Q: How does a small protein grip an exposed strand, with backbone groups that need hydrogen bonds and a mix of oily and charged side chains around them? That is the problem on this target, a peptidase A2 domain-containing protein from Sulfolobaceae.

Target sequence: MSKERKNTDILVFPFSEIFGNKVPLIDIFIECPSIGSMIKMKGLIDTGSRYTLLDEEKALYCFNNLDSRYHDLAVINGALTKRYLIKIKLGNSELDVPVSLFSLHSLSLPVVPEIILGREDFLEKFIVTLYKSHFITIYLD

Starting minibinder, 64 residues: MVYKNHSLDLKIEGGGKFVVIRPDDRPKTIYVVGDLDVSDDDAYAWAMEYTDVLIELVRKADGN

Co-folded model of the target and the binder:
Amino acid sequence: MSKERKNTDILVFPFSEIFGNKVPLIDIFIECPSIGSMIKMKGLIDTGSRYTLLDEEKALYCFNNLDSRYHDLAVINGALTKRYLIKIKLGNSELDVPVSLFSLHSLSLPVVPEIILGREDFLEKFIVTLYKSHFITIYLD
Amino acid sequence: MVYKNHSLDLKIEGGGKFVVIRPDDRPKTIYVVGDLDVSDDDAYAWAMEYTDVLIELVRKADGN
């Protein structure tokens, strides 16, 4: 009898089509203590970002005391920036991910995601594949 | 349903709608994720499209 469902799950997300653009957005859940549950977010797969960036408005909505989650300092856009550990759920996997807060509406993106999923703290924990602009596949191990 | 030797089953779970793909020749379980407001028919269509991608990727890995 196989147990591989928990350890070998594969998630597949279709690319999002927004205003004619194909965008590699996936669904993740982040903890949101202010409402006592996890909240679903659209996260952009962004191999161009070293770090994971959480929309500041969403962070302020979910967390009353981010200082208690302080993790470290990172240099982001030439500035020394605090990172905070938050719990993210992807399929059956839960992980603590360091995030920096950023106003994602200040970015000139054709689609404004709720979180940008960066390399060092998120993408390198999984095998992630892009099949053309059709599917994102994530191997949860 | 069964599509090209793959079992496809719709599930609504934890605030998401998924089509679970189980290939008959591999032990992996694949979840094609959609939003809750996607119709059941559209969710199956995405899963069938991904199944076609899987079949092509296996064909290429076998050297063809």
């Amino acid at each position: 009898m196989s147990k591989e469902r928990k350890n070998t799950d594969i998630l597949v997300f279709p690319f999002s089509e927004i205003f004619g653009n194909k965008v590699p957005l996936i669904d993740i859940f982040i903890e949101c203590p202010s409402i006592g549950s996890m909240i679903k977010m659209k996260g952009l797969i962004d191999t161009g970002s070293r770090y994971t960036l959480l929309d500041e408005e969403k962070a302020l909505y979910c967390f009353n005391n981010l200082d208690s989650r302080y993790h470290d300092l990172a240099v982001i856009n030439g500035a020394l920036t605090k990172r905070y550990l938050i719990k993210i759920k992807l399929g059956n996997s839960e992980l603590d991910v360091p995030v920096s807060l950023f106003s994602l509406h200040s970015l000139s993106l054709p689609v404004v995601p709720e979180i940008i999923l960066g390399r060092e703290d998120f993408l390198e924990k999984f095998i992630v594949t892009l099949y053309k602009s059709h599917f994102i596949t994530i191997y949860l191990d | 349903m069964v599509y090209k030797n793959h079992s496809l089953d719709l599930k609504i779970e934890g605030g998401g709608k998924f089509v679970v793909i189980r290939p008959d020749d591999r032990p992996k379980t694949i979840y094609v994720v959609g939003d809750l407001d996607v119709s059941d028919d559209d969710a199956y269509a995405w899963a069938m499209e991904y199944t076609d991608v899987l079949i092509e990727l296996v064909r290429k890995a076998d050297g063809n």

A: The binder lays its fourth strand alongside target Ile10 and Val12, backbone to backbone, while its helix covers target Pro14, Tyr131 and Phe135. All structures and binding effects here are computed from modelled interfaces, not measured.

Q: Is it true that methionine in place of binder Val33 would leave binding unaffected?

A: Yes, it is predicted to be essentially unaffected. Either residue, on the pairing strand, makes a backbone hydrogen bond to target Val12 and rests against target Phe13. The longer chain finds no new partner, and valine stays.

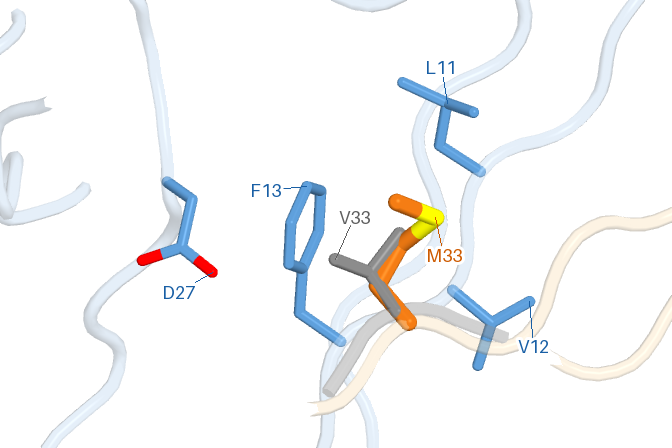
Methionine in place of binder Val33, with the old side chain gray, the new one orange, and target residues including Val12 and Phe13 blue. Dashes in these pictures mark polar contacts in a single prediction; only those that persist from model to model count as bonds in the text.

Q: Does the binder do better with glutamine in place of its Gly16?

A: Yes, predicted binding is better. Glycine, on the third strand, has no lasting contact with the target, whereas glutamine reaches target Phe29. Covering part of that ring plausibly explains the gain. This variant becomes the running best.

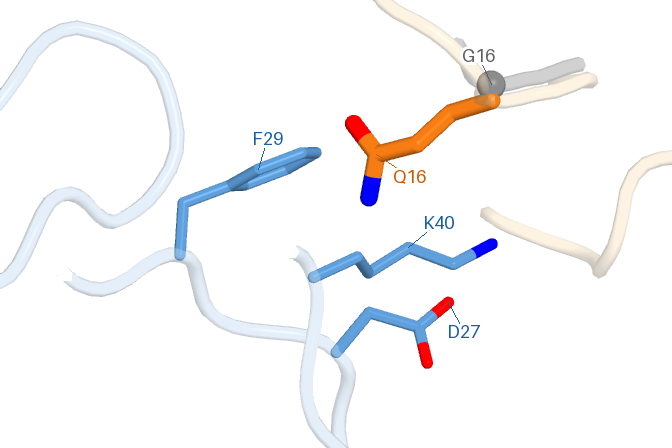
Glutamine in place of binder Gly16, with target Asp27, Phe29 and Lys40.

Q: I'm thinking about isoleucine in place of binder Tyr50. Worth it?

A: Probably not; binding is predicted to fall. This helix position still touches target Val12 and Phe135, but binder Val32 loses target Val12, and binder Asp35 loses its salt bridges to target Lys40 and Lys42. A new hydrogen bond from binder Gln16 to target Asp27 apparently cannot offset the altered fit. Tyrosine stays.

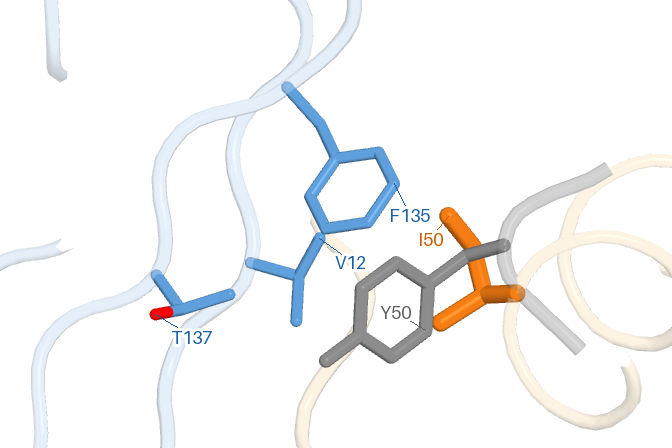
Isoleucine in place of binder Tyr50, with target Val12, Phe135 and Thr137.

Q: Would you keep or drop lysine in place of binder Tyr31?

A: Either way; predicted binding doesn't shift. Lysine gives up contact with target Asp9 but retains target Leu11 and the backbone bonds to target Ile10 and Val12. The ring seems dispensable at this strand position, though the running best keeps it.

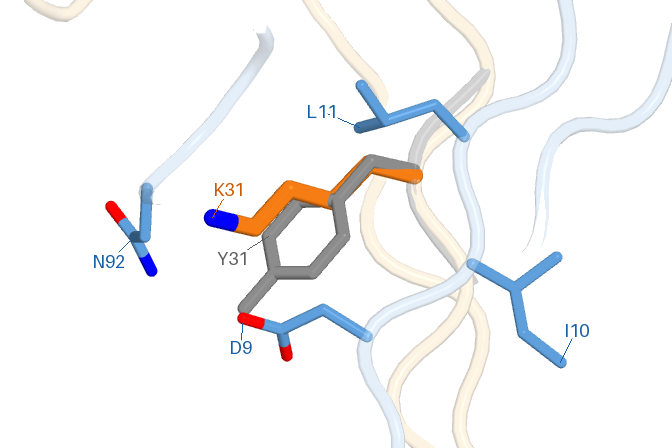
Lysine in place of binder Tyr31, with target Asp9, Ile10 and Leu11.

Q: Would tryptophan in place of binder Val33 leave binding unaffected?

A: No, binding is expected to drop. Tryptophan preserves valine's contacts with target Val12 and Phe13 and adds target Leu11, so the contacts don't explain the loss. Its fused rings may be awkward to accommodate. The swap is set aside.

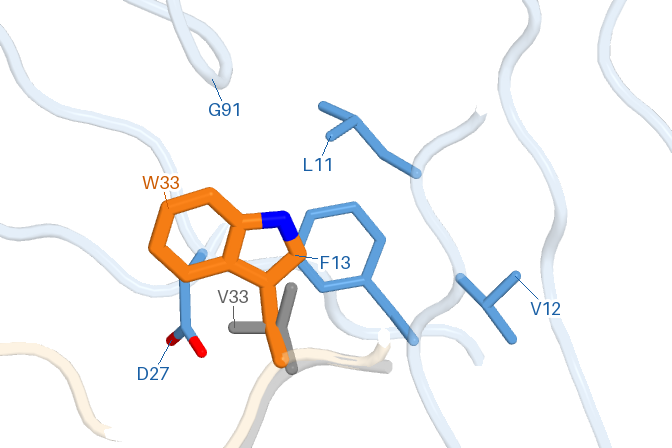
Tryptophan in place of binder Val33, with target Leu11, Val12 and Phe13.

Q: Is binding better with phenylalanine in place of binder Leu54?

A: Yes, the prediction is better. Neither residue at this helix position steadily touches the target, so the cause is unclear. The ring might improve packing within the binder. Phe54 joins Gln16 in the running best.

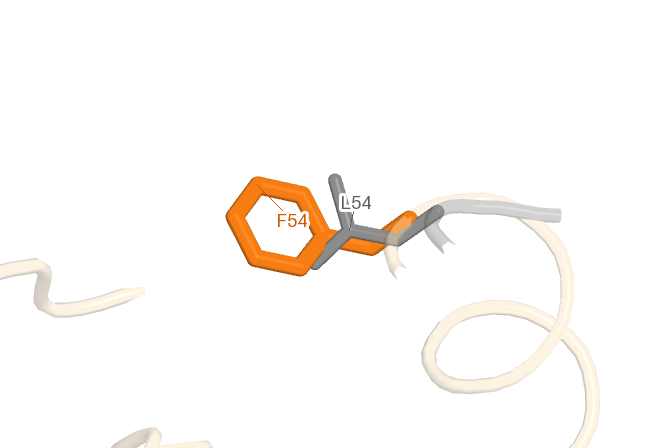
Phenylalanine in place of binder Leu54, with no target residue near enough to draw.

Q: Is arginine in place of binder Tyr50 worth a try?

A: Probably not; a large fall in binding is predicted. Arginine still meets target Val12 and Phe135, and adds a hydrogen bond to target Thr137. Holding a charge against that oily patch probably costs more than the bond repays, so tyrosine remains.

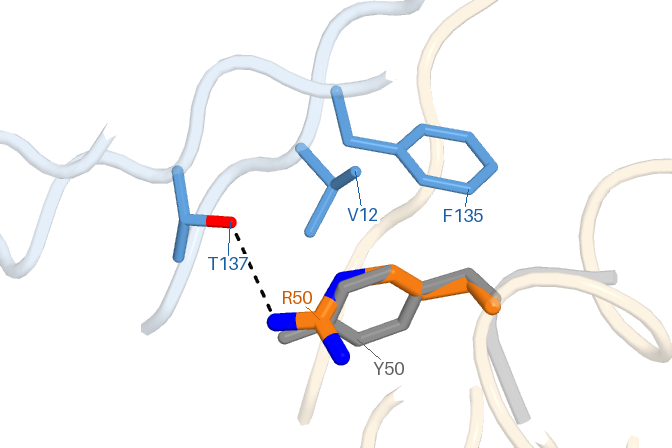
Arginine in place of binder Tyr50, with target Val12, Phe135 and Thr137.

Q: Aspartate in place of binder Pro27: keep it or drop it?

A: Either way; no shift in binding is expected. Proline in this loop has no steady target partner, and aspartate only grazes target Lys6, Asn7 and Thr8. No salt bridge forms despite the nearby lysine. The running best retains proline.

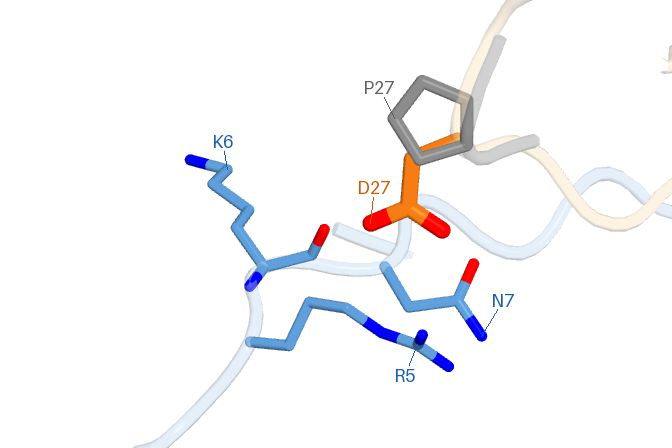
Aspartate in place of binder Pro27, with target Arg5, Lys6 and Asn7.

Q: Is binding unaffected by tryptophan in place of binder Val32 together with leucine in place of binder Val33?

A: No, predicted binding drops sharply. Binder position 32 trades packing against target Val12 for backbone bonds to target Ile10 and Val12. Binder position 33 loses its backbone bond and target Phe13, merely resting against target Val12. Binder Thr29 also loses its bond to target Ile10, and binder Tyr31 leaves target Leu11. The strand seems to slip out of register, though neither swap can be blamed alone. Both are discarded.

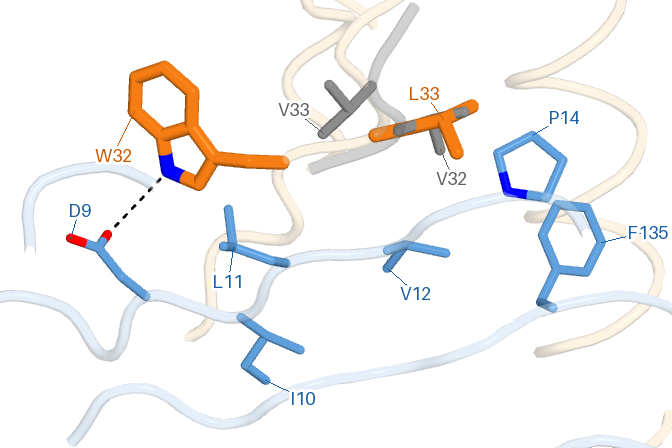
Tryptophan and leucine in place of binder Val32 and Val33, with the old binder laid onto the new pose beside target Ile10, Leu11 and Val12.

Q: Does asparagine in place of binder Gln16 improve binding?

A: No, it is predicted to be about the same. The shorter amide exchanges contact with target Phe29 for a hydrogen bond to target Asp27, apparently an even trade. Glutamine carries forward.

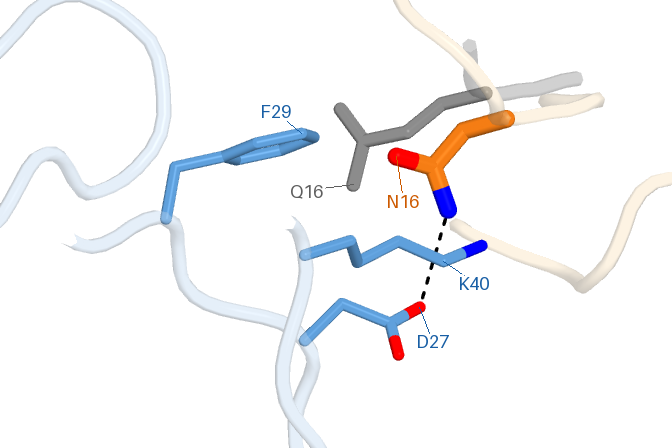
Asparagine in place of binder Gln16, with target Asp27, Phe29 and Lys40.

Q: What about phenylalanine in place of binder Val53? Worth it?

A: Probably not; weaker binding is predicted. Both side chains reach from the helix to target Tyr131 and Phe135, so the contacts offer no clear reason. Perhaps the ring crowds a space that valine already fills. Valine stays.

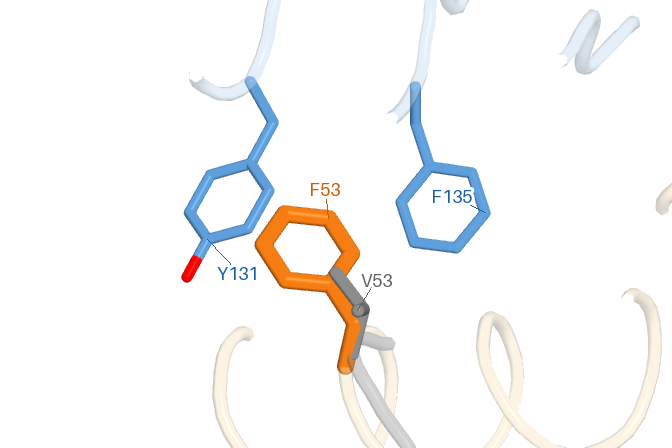
Phenylalanine in place of binder Val53, with target Tyr131 and Phe135.

Q: Would you keep a variant with lysine in place of binder Tyr50?

A: Drop it; predicted binding suffers badly. Tyrosine lies against target Val12 and Phe135, but the lysine variant cannot be placed reliably on the target, so its contacts are unknown. As with arginine, a charge probably suits this patch poorly.

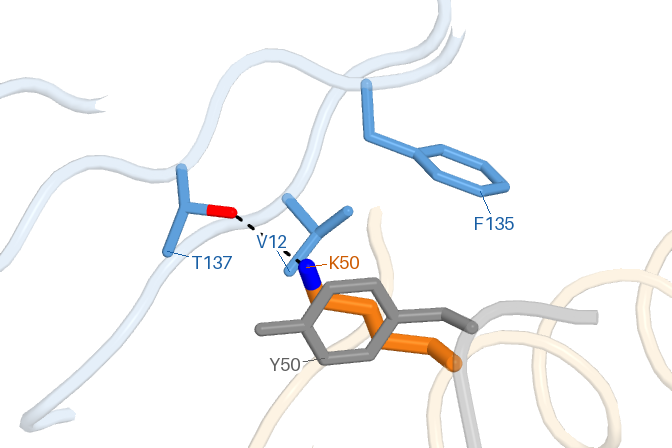
Lysine in place of binder Tyr50, with target Val12, Phe135 and Thr137.

Q: Is it true that phenylalanine in place of binder Tyr50 would make no difference?

A: Yes, computed binding is essentially unchanged. Phenylalanine covers target Val12 and Phe135 just as tyrosine does, suggesting that the ring matters and the hydroxyl adds little. The running best stands.

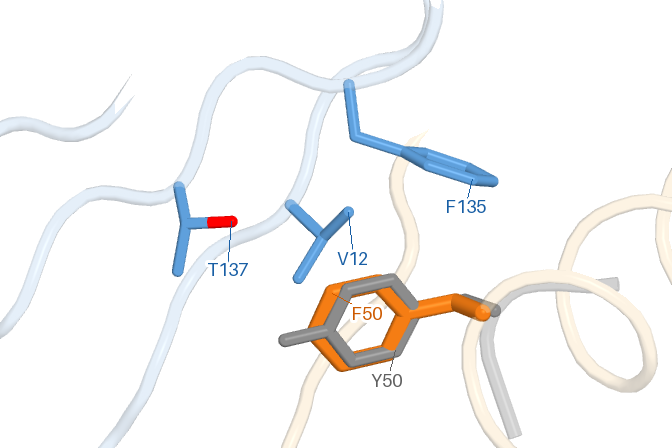
Phenylalanine in place of binder Tyr50, with target Val12, Phe135 and Thr137.

Q: Does the binder hold on better with leucine in place of its Val32?

A: No, the prediction is about the same. Leucine keeps target Val12 and extends from the strand to target Pro14 and Phe135. There seems to be room for it, but touching more residues brings no evident benefit. Valine remains.

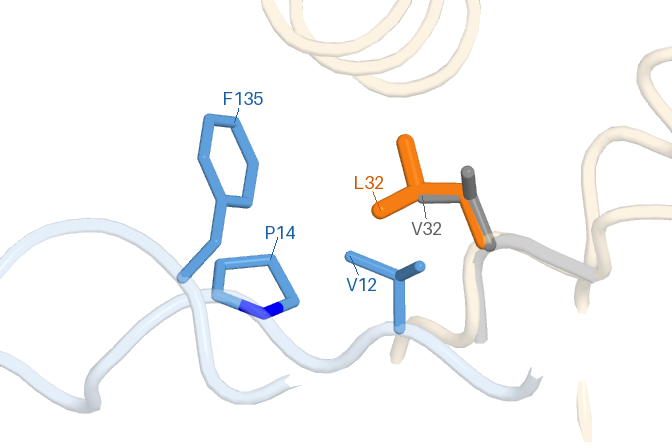
Leucine in place of binder Val32, with target Val12, Pro14 and Phe135.

Q: I'm thinking about alanine in place of binder Lys28, plus threonine in place of binder Trp46. Worth it?

A: Probably, yes. A gain in binding is predicted. On the strand, lysine only brushes target Thr8 and Ile10, while alanine makes a backbone hydrogen bond to target Asn7. On the helix, threonine keeps tryptophan's contact with target Pro14 and adds target Phe135.

Binder Pro27 now rests against target Lys6 and pairs with the backbone of target Thr8, and binder Tyr50 reaches target Thr137. Smaller side chains may let the binder settle closer, but the credit cannot be divided between the swaps. Both enter the running best.

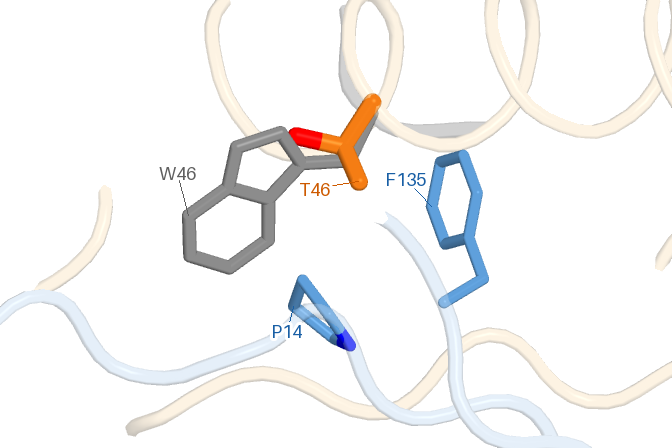
Threonine in place of binder Trp46, with target Pro14 and Phe135.

Q: On this new background, would you keep or drop isoleucine in place of binder Tyr50?

A: Drop it; the predicted loss is large. Isoleucine retains target Val12 and Phe135 but misses target Thr137. Binder Val32 loses target Val12, and binder Thr46 loses target Pro14 and Phe135, although binder Phe54 gains target Ile10. A short, branched side chain seems unable to support the surrounding packing as a ring does.

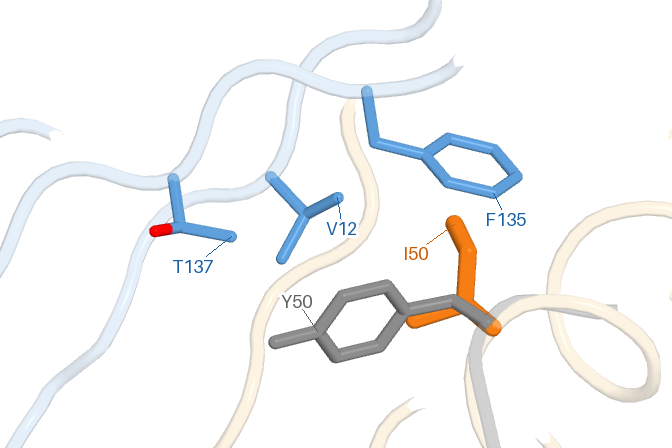
Isoleucine in place of binder Tyr50, beside target Val12, Phe135 and Thr137.

Q: Would proline in place of binder Val33 leave binding as it is?

A: No, modelled binding falls steeply. Proline keeps target Phe13 and adds target Leu11, but the backbone bond to target Val12 disappears. Proline has no amide hydrogen to donate, which probably disrupts the pairing. Binder Tyr31 and Val32 also lose their packing against target Leu11 and Val12, and binder Asp35 loses its salt bridge to target Lys42. The swap is rejected.

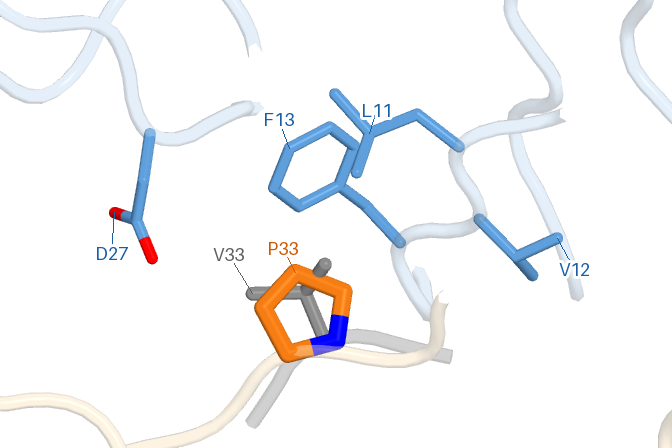
Proline in place of binder Val33, with target Leu11, Val12 and Phe13.

Q: Is binding better with tyrosine in place of binder Val33?

A: Yes, better binding is predicted. Tyrosine keeps the backbone bond to target Val12 and the contact with target Phe13, and adds target Leu11. Tryptophan reaches the same residues yet fares worse, so the single ring presumably fits more comfortably. Tyr33 joins the running best.

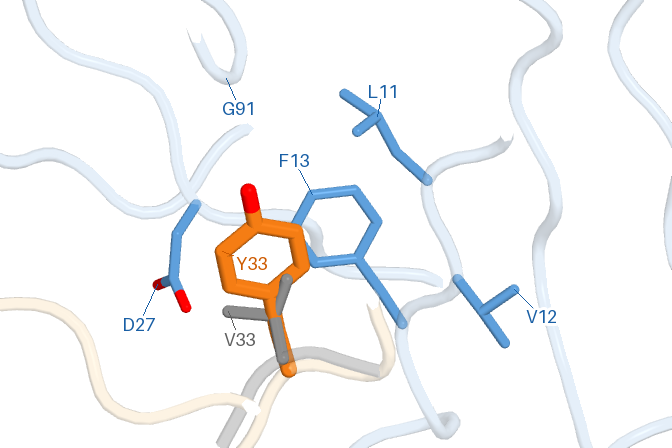
Tyrosine in place of binder Val33, with target Leu11, Val12 and Phe13.

Q: Which design comes out best overall?

A: The binder carrying Gln16, Ala28, Tyr33, Thr46 and Phe54. It is predicted to bind far better than the start, and its interface is modelled with confidence.

Its sequence: MVYKNHSLDLKIEGGQKFVVIRPDDRPATIYVYGDLDVSDDDAYATAMEYTDVFIELVRKADGN

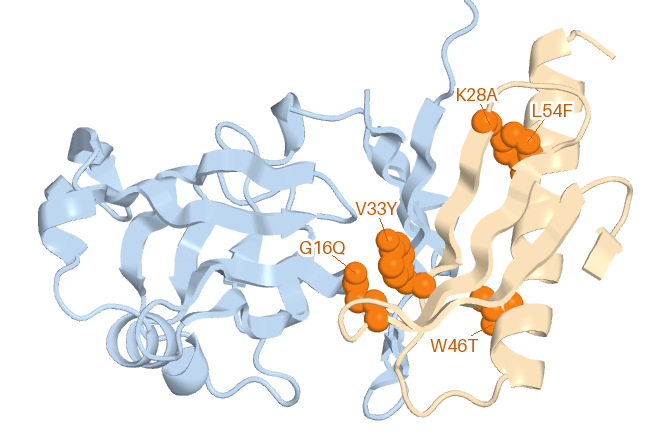
The whole final complex, with the target pale blue, the binder pale orange and the side chains that differ from the start as orange spheres.

Q: So what does this target want from a binder?

A: The predictions favor backbone pairing from binder positions 27, 29, 31 and 33 to target Thr8, Ile10 and Val12. They also favor an aromatic ring, tyrosine or phenylalanine, at binder position 50 over target Val12 and Phe135, and tyrosine at binder position 33 against target Leu11 and Phe13.

Elsewhere on the binder, they favor an amide side chain at 16, valine or leucine at 32, valine at 53, phenylalanine at 54, and alanine at 28 together with threonine at 46. Binder position 31 accepts tyrosine or lysine.

The binder swaps they advise against are a positive charge or isoleucine at 50, proline or tryptophan at 33, phenylalanine at 53, and tryptophan at 32 combined with leucine at 33.